Scientist: Which surface does this antibody Fv cover on its target, a nuclear transport factor 2 family protein?

The target sequence is: MSEIKPGTRATQSVLDHHLNAFPQGIEELLKDYDESSALVTPDKTFKGRKEIEGFFQAFLDGADPAFWPAFRITSMSTVGEVAYLVWEAKPFVPMATDTLYVRDGKIAVQTFTAFSA

The starting design is: VH: QLQLQESGPGLVKPSETLTLTCTVSGGSISSGGSSWVWIRQPPGKGLEWIGHIFNLNYITYNPSLKSRVTVSVDTSKNQFSLKLNSVAATDTALYYCARVKERDLDYILDIWGQGTLVTVSS VL: QSALTQPASVSGSPGQSITISCTGTSSDVGDLDYVSWYQQHPGKAPELMIYKASKRPSGVSDRFSGSKSGNTASLTISGLQAEDEADYYCSSDVGNYPWVFGGGTKLTVL

Co-folded model of the target and the binder:
């Protein structure tokens, strides 16, 4: 019997909640983060729940109404404590990646990179 | 109470396209925390999943059917649908729609439709 | 052949206990800690009886219990009753939402 790496199901559950939380708003989104969390982007690293809130609030406030209907996940993989996601929301985001490192049911480190056309 | 109901033709000719619809009532297909699946059961045989819709925008398929199957969602009608192209006698089965719910890190099929029999015959 | 193997049939008399096995036979089967069991009466949709190998959802009789040892998950029905006569399926996901079902076991109550 092959074995799934320890933590894979807990990591997948956190990723699933993260993706499902966006339509529910900022309060639900922040449940996956704590004071030790970091969100790493090409421009800035957001440290702690308050800075991460600012990032997501700006994203939610700025999203075109057509963004979510265009949102598509093109690849999703979870191994142990790490989840990896490739997505698009054309024409707003031609391609983006996220990596989540999950610890104790929270996103300890997340990377996010959106690629321009 | 959330309920699922399959609808579609009971008889389809070989080589044609089977289209089935699952109507969700007592709740919204758009609400987070649930996924939606199609499963079939040939007469006298076991259960076979067909396709899975996560959060309306990530769809995975059984590899054995992937070349012939499409699953889609219509949120305005609170429905999701199955299209199976180029059907053959081996596609004769009871077709179920179901809800997937996460519970304590397990993904379970906690709500099923009643099933609809599709016969592929000349 | 299914990655989860079940016996084709089992039988028992009213009041007895019976056990249905579900054995992982391939590297594609995930952790048996996440096996679910479904009961299907003739003409009806399957109904969840056990999840996460041993947990009962609300409303399922405590006569139904689940366990695992090594590569085998088991469903045990104690105090067997006529209405327990049904088909029983084990299932597991292998991560990223593929589903695997066992071939099913027909339980006959004599």
């Amino acid at each position: 019997m092959s074995e799934i790496k320890p933590g894979t199901r807990a990591t997948q559950s956190v990723l699933d909640h993260h993706l499902n939380a966006f339509p529910q708003g900022i309060e639900e989104l922040l449940k996956d983060y704590d004071e030790s969390s970091a969100l790493v982007t090409p421009d800035k690293t957001f440290k702690g729940r308050k800075e991460i809130e600012g990032f997501f609030q700006a994203f939610l406030d700025g999203a075109d109404p057509a963004f979510w209907p265009a949102f598509r996940i093109t690849s999703m993989s979870t191994v142990g404590e790490v989840a990896y996601l490739v997505w698009e929301a054309k024409p707003f985001v031609p391609m983006a990646t996220d990596t989540l490192y999950v610890r104790d049911g929270k996103i300890a480190v997340q990377t996010f990179t959106a690629f321009s056309a | 109470q959330l309920q699922l109901q399959e609808s579609g033709p009971g008889l389809v000719k070989p080589s044609e396209t089977l289209t089935l619809t699952c109507t969700v009532s007592g709740g919204s297909i758009s609400s987070g925390g649930s996924s939606w699946v199609w499963i079939r059961q040939p007469p006298g045989k076991g259960l076979e999943w067909i396709g899975h819709i996560f959060n309306l925008n990530y769809i995975t398929y059984n590899p054995s059917l992937k070349s012939r199957v499409t699953v889609s969602v219509d949120t305005s009608k609170n429905q999701f649908s199955l299209k199976l192209n180029s059907v053959a006698a081996t596609d004769t089965a009871l077709y179920y729609c179901a809800r997937v719910k996460e519970r304590d890190l397990d993904y379970i099929l906690d709500i099923w439709g009643q099933g609809t029999l599709v016969t592929v015959s000349s | 052949q299914s990655a989860l193997t079940q016996p084709a049939s089992v039988s028992g008399s009213p009041g007895q206990s019976i056990t249905i096995s579900c054995t992982g036979t391939s590297s594609d089967v995930g952790d048996l800690d996440y096996v679910s069991w479904y009961q299907q009466h003739p003409g009806k949709a399957p109904e969840l009886m056990i999840y996460k190998a041993s947990k009962r959802p609300s409303g399922v009789s405590d006569r139904f219990s689940g366990s695992k040892s090594g590569n085998t998950a088991s469903l045990t029905i104690s105090g067997l009753q006529a209405e327990d006569e049904a088909d029983y399926y084990c299932s597991s996901d292998v991560g990223n939402y593929p589903w695997v079902f066992g071939g099913g076991t027909k339980l006959t109550v004599l």

Colleague: It covers a helix near the target's N-terminus and a neighbouring strand. The helix presents charged R9 and D16 along with hydrophobic L19, and the strand adds I73 and M76. Antibody residues carry a VH or VL label, target residues carry none, and numbering is sequential along each chain. All the structures and binding outcomes here are predicted rather than measured.

Scientist: What does VH G32S do?

Colleague: Predicted affinity is about the same, so the starting design remains the running best. The glycine in CDR-H1 only grazes N20, while serine rests against it, apparently to little effect.

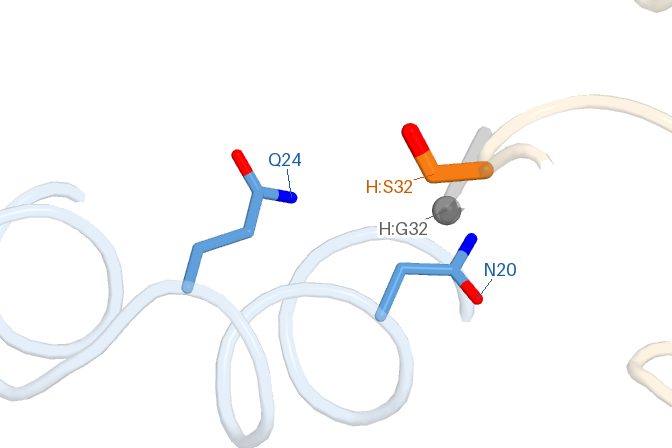
VH G32S beside target N20 and Q24, with the old side chain gray, the new one orange and target residues blue. In every panel, a dashed line is a polar contact in that particular model; only those that persist from model to model count as bonds in the text.

Scientist: And VH N57V, in CDR-H2?

Colleague: That variant is predicted to bind worse and is dropped. The asparagine lies against F71, and its backbone hydrogen-bonds to the backbone of I73. A branched valine might disturb that pairing, but its placement is too uncertain to say.

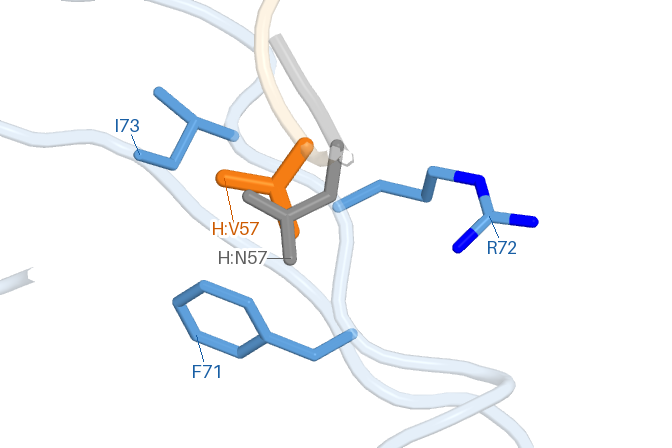
VH N57V with target F71, R72 and I73.

Scientist: What about VH G32S, VH F54Y and VH E102R together?

Colleague: They are predicted to improve binding, and all three enter the running best. In CDR-H2, VH Y54 keeps phenylalanine's contacts with D16, L19 and M76, reaches I73, and hydrogen-bonds to D16. In CDR-H3, where glutamate only brushes S13, VH R102 packs against it and forms a salt bridge with D16. VH S32 skims N20 and Q24, and VL Y97 loses its hydrogen bond to D16. A hydroxyl and a positive charge plausibly suit that carboxylate, though this variant cannot divide the credit.

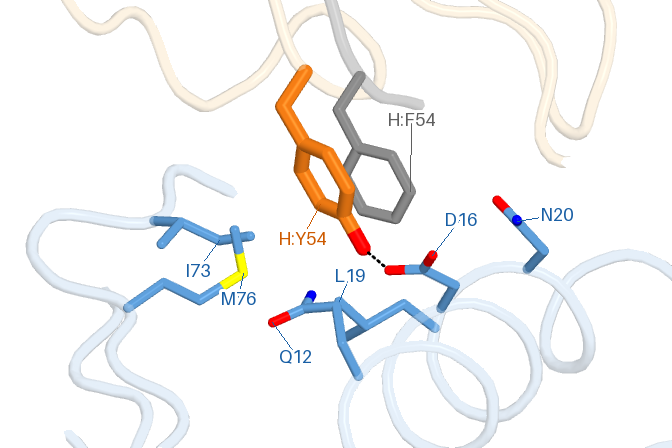
VH F54Y with target D16, L19, I73 and M76.

Scientist: How does VH Y58F fare?

Colleague: Predicted affinity decreases, so the CDR-H2 tyrosine stays. Phenylalanine still covers I73 and M76 and adds S75, but the antibody shifts and VH R102 loses its salt bridge to D16. The hydroxyl may help maintain the overall fit.

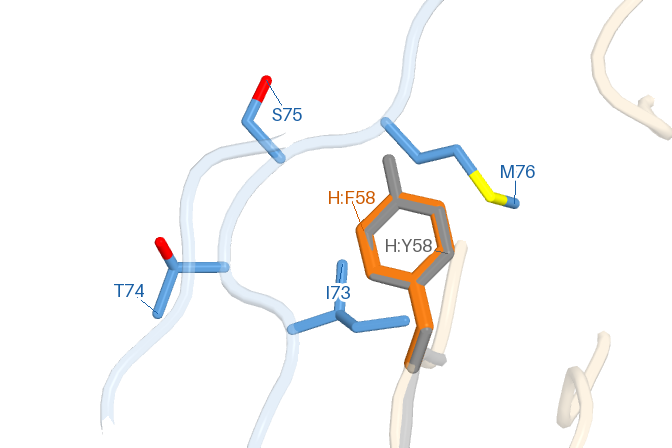
VH Y58F with target I73, T74, S75 and M76.

Scientist: What happens with VL Y34Q, in CDR-L1?

Colleague: Predicted binding is essentially unchanged, and the change is not kept. Like tyrosine, glutamine lies against R9, and it adds a hydrogen bond from its own backbone. As the antibody repositions, CDR-H2 makes new contacts along R72, I73 and T74, while VH N57 lets go of F71 and I73. The gains and losses may cancel.

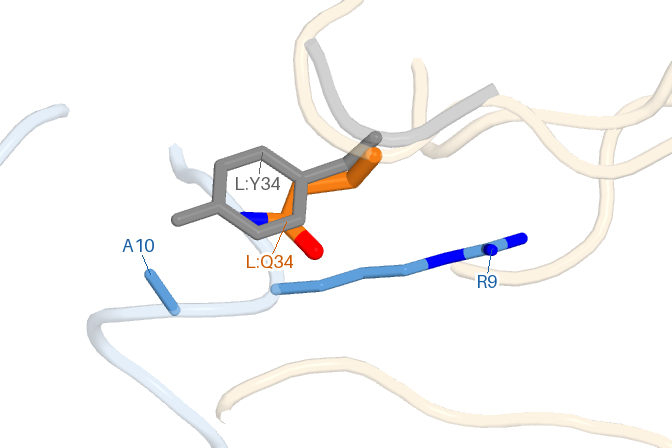
VL Y34Q with target R9 and A10, the earlier antibody superimposed on the new pose.

Scientist: And VH Y58L?

Colleague: It is predicted to impair binding, so tyrosine stays again. Leucine retains contact with I73 and M76, but the pose moves. CDR-H3 gains hydrogen bonds to the backbone of Q12 and S13, VH Y54 leaves L19, and VH N57 trades F71 and its backbone pairing with I73 for R72. Both replacements for VH Y58 shift the antibody, suggesting that hydrophobic contact alone is insufficient there.

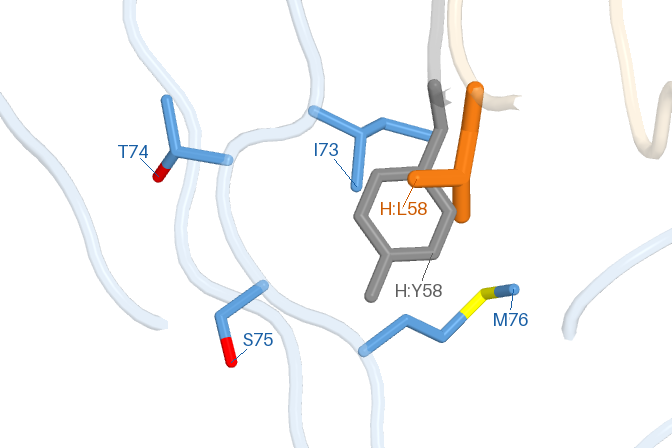
VH Y58L with target I73, T74, S75 and M76.

Scientist: What does VH L109F do in CDR-H3?

Colleague: This variant is predicted to bind better and becomes the running best. Neither side chain has a lasting contact with the target, so the contacts don't explain it. The larger ring might support the loop from within the antibody.

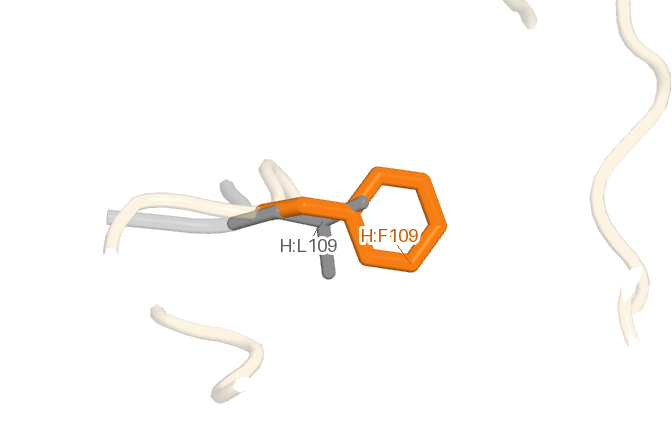
VH L109F, with no target residue near enough to show.

Scientist: Suppose VH S32F, VH Y54L and VL Y97F come together?

Colleague: The combination is predicted to diminish binding and is discarded. VH F32 packs against H17 and N20, where serine only grazes N20, and VH R102 gains a hydrogen bond to S13. However, VH L54 keeps only M76, giving up L19, I73 and the bond to D16. In CDR-L3, VL F97 merely rests on Q12, whereas tyrosine hydrogen-bonds to it and touches M76. Losing the tyrosines probably outweighs the gains, but no single change can be blamed.

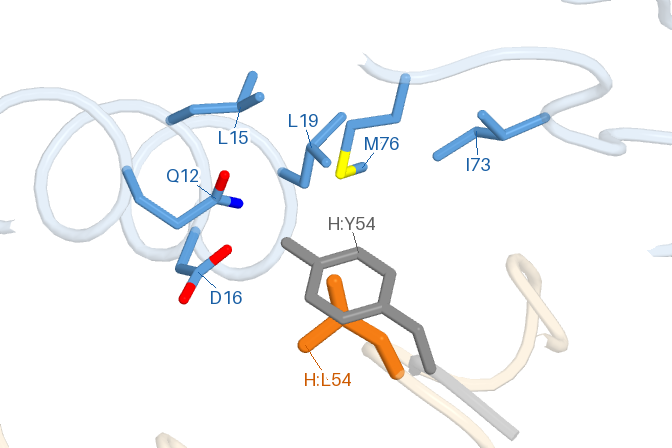
VH Y54L with target D16, L19, I73 and M76.

Scientist: How about VL S27K?

Colleague: Predicted affinity decreases, and the running best stands. Neither residue at this CDR-L1 position engages the target consistently. VH R102 gains a hydrogen bond to S13, which leaves the decline unexplained.

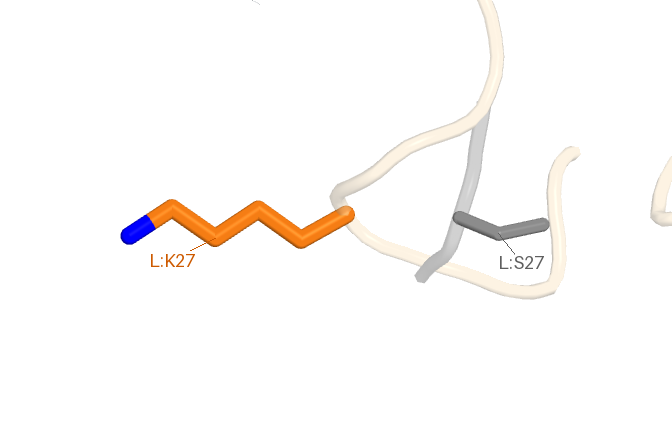
VL S27K, the earlier antibody superimposed on the new pose, with no target residue near enough to show.

Scientist: What of VL S26L, VL V29D and VL D31W, in the same loop?

Colleague: Together they are predicted to impair binding, so none is kept. VL D31 packs against I4 and forms a salt bridge with R9, and tryptophan does neither. VL L26 loses serine's faint touch on target S2, and VL position 29 has no stable target contact either way. VH R102 again gains its bond to S13. The lost charge pair is a plausible cause, although the other changes could also unsettle the loop.

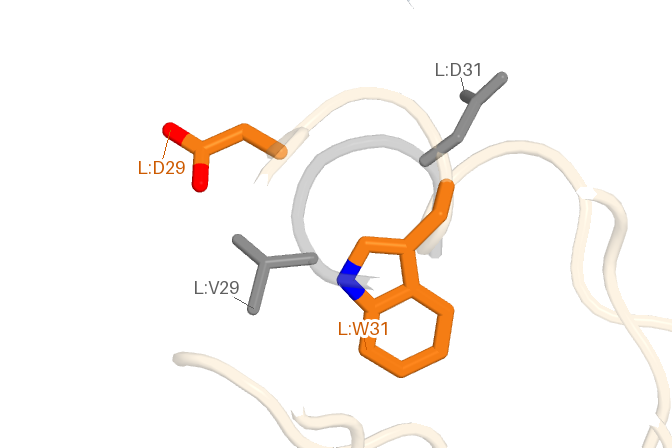
VL V29D and VL D31W, the earlier antibody superimposed on the new pose, with no target residue near enough to show.

Scientist: What does the reversal VH Y54F do alone?

Colleague: It is predicted to bind worse, so tyrosine remains. Phenylalanine still meets D16, L19 and M76, but loses I73 and the hydrogen bond to D16. These side chains differ only by a hydroxyl, so this variant supports a role for that group.

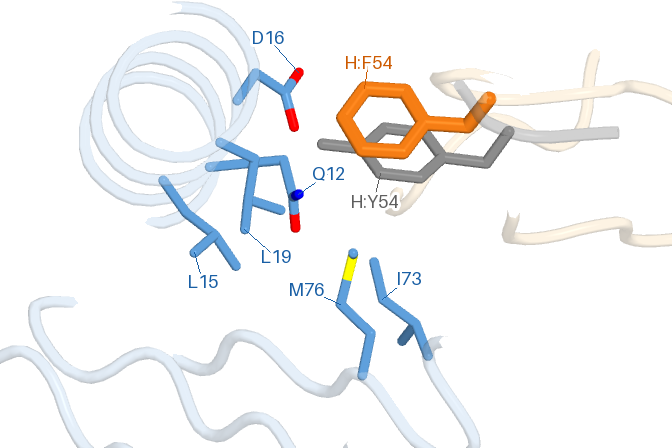
VH Y54F with target D16, L19, I73 and M76.

Scientist: And VL V94L, in CDR-L3?

Colleague: Predicted affinity holds roughly level, and valine stays. It sits against I4, which leucine only brushes, while VH R102 picks up the bond to S13. Close packing at this position may matter little.

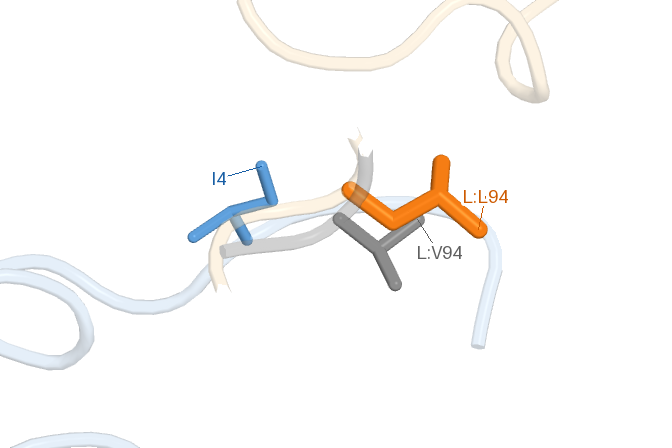
VL V94L with target I4.

Scientist: How does VL Y34F compare?

Colleague: It is predicted to diminish binding and is set aside. Both rings lie against R9, and VH D106 even gains a salt bridge to that arginine, so the contacts offer no clear cause. Since glutamine is tolerated here, the position may prefer a side chain with a polar end.

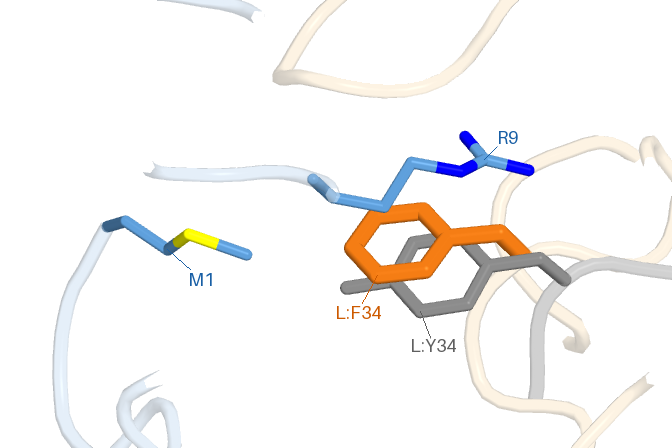
VL Y34F with target M1 and R9.

Scientist: What about VH Y107L, in CDR-H3?

Colleague: That change is predicted to boost binding and joins the running best. Tyrosine hydrogen-bonds to D16, whereas leucine makes no persistent target contact, so the contacts alone don't account for the gain. Perhaps D16 is already well served by VH Y54 and VH R102, and a smaller neighbour eases crowding.

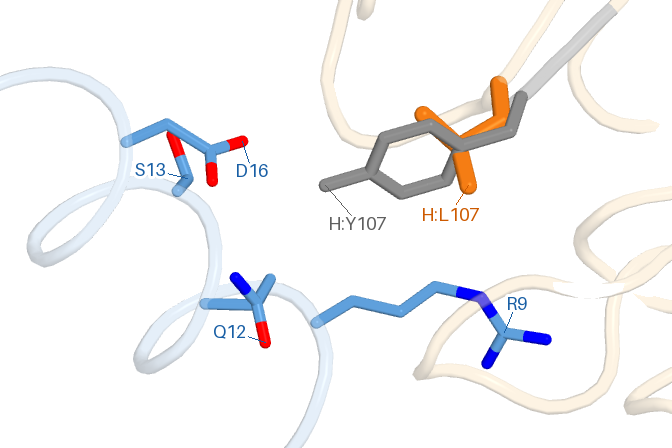
VH Y107L with target R9, Q12, S13 and D16.

Scientist: Which design is best overall?

Colleague: The one carrying VH G32S, VH F54Y, VH E102R, VH Y107L and VH L109F, with VL unchanged. It is predicted to bind far better than the start, with moderate confidence in the modelled interface.

Its sequence is: VH: QLQLQESGPGLVKPSETLTLTCTVSGGSISSSGSSWVWIRQPPGKGLEWIGHIYNLNYITYNPSLKSRVTVSVDTSKNQFSLKLNSVAATDTALYYCARVKRRDLDLIFDIWGQGTLVTVSS VL: QSALTQPASVSGSPGQSITISCTGTSSDVGDLDYVSWYQQHPGKAPELMIYKASKRPSGVSDRFSGSKSGNTASLTISGLQAEDEADYYCSSDVGNYPWVFGGGTKLTVL

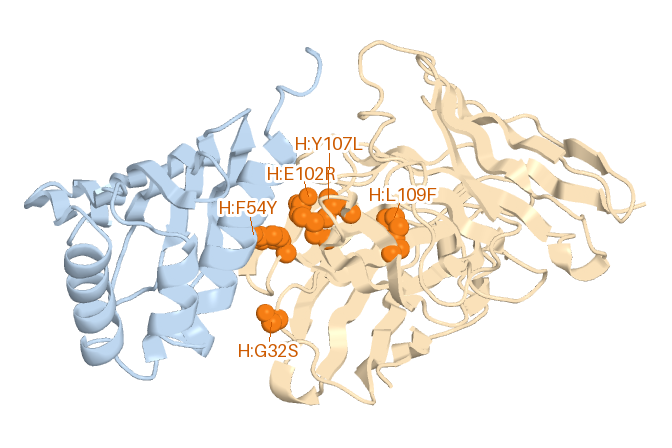
The whole final complex, with the target pale blue, the antibody pale orange and side chains that differ from the start as orange spheres.

Scientist: So what does this target want from a binder?

Colleague: The predictions favor hydrogen-bond donors and positive charge around D16. The clearest case is tyrosine at VH 54, which bonds to D16 while covering L19, I73 and M76. VH R102 supplies a salt bridge and VL Y97 a hydrogen bond, though neither is changed in isolation. Along the strand from I73 to M76, they favor tyrosine at VH 58.

Around R9, the best model places acidic VL D93, hydrophobic VH L105 and VL Y34, where glutamine does about as well. Within CDR-H3, the predictions prefer leucine at VH 107 and phenylalanine at VH 109, although neither holds on to the target.

They argue against phenylalanine at VH 54, VH 58 or VL 34, leucine at VH 58, valine at VH 57 and lysine at VL 27. More tentatively, they favor keeping acidic VL D31 available to R9.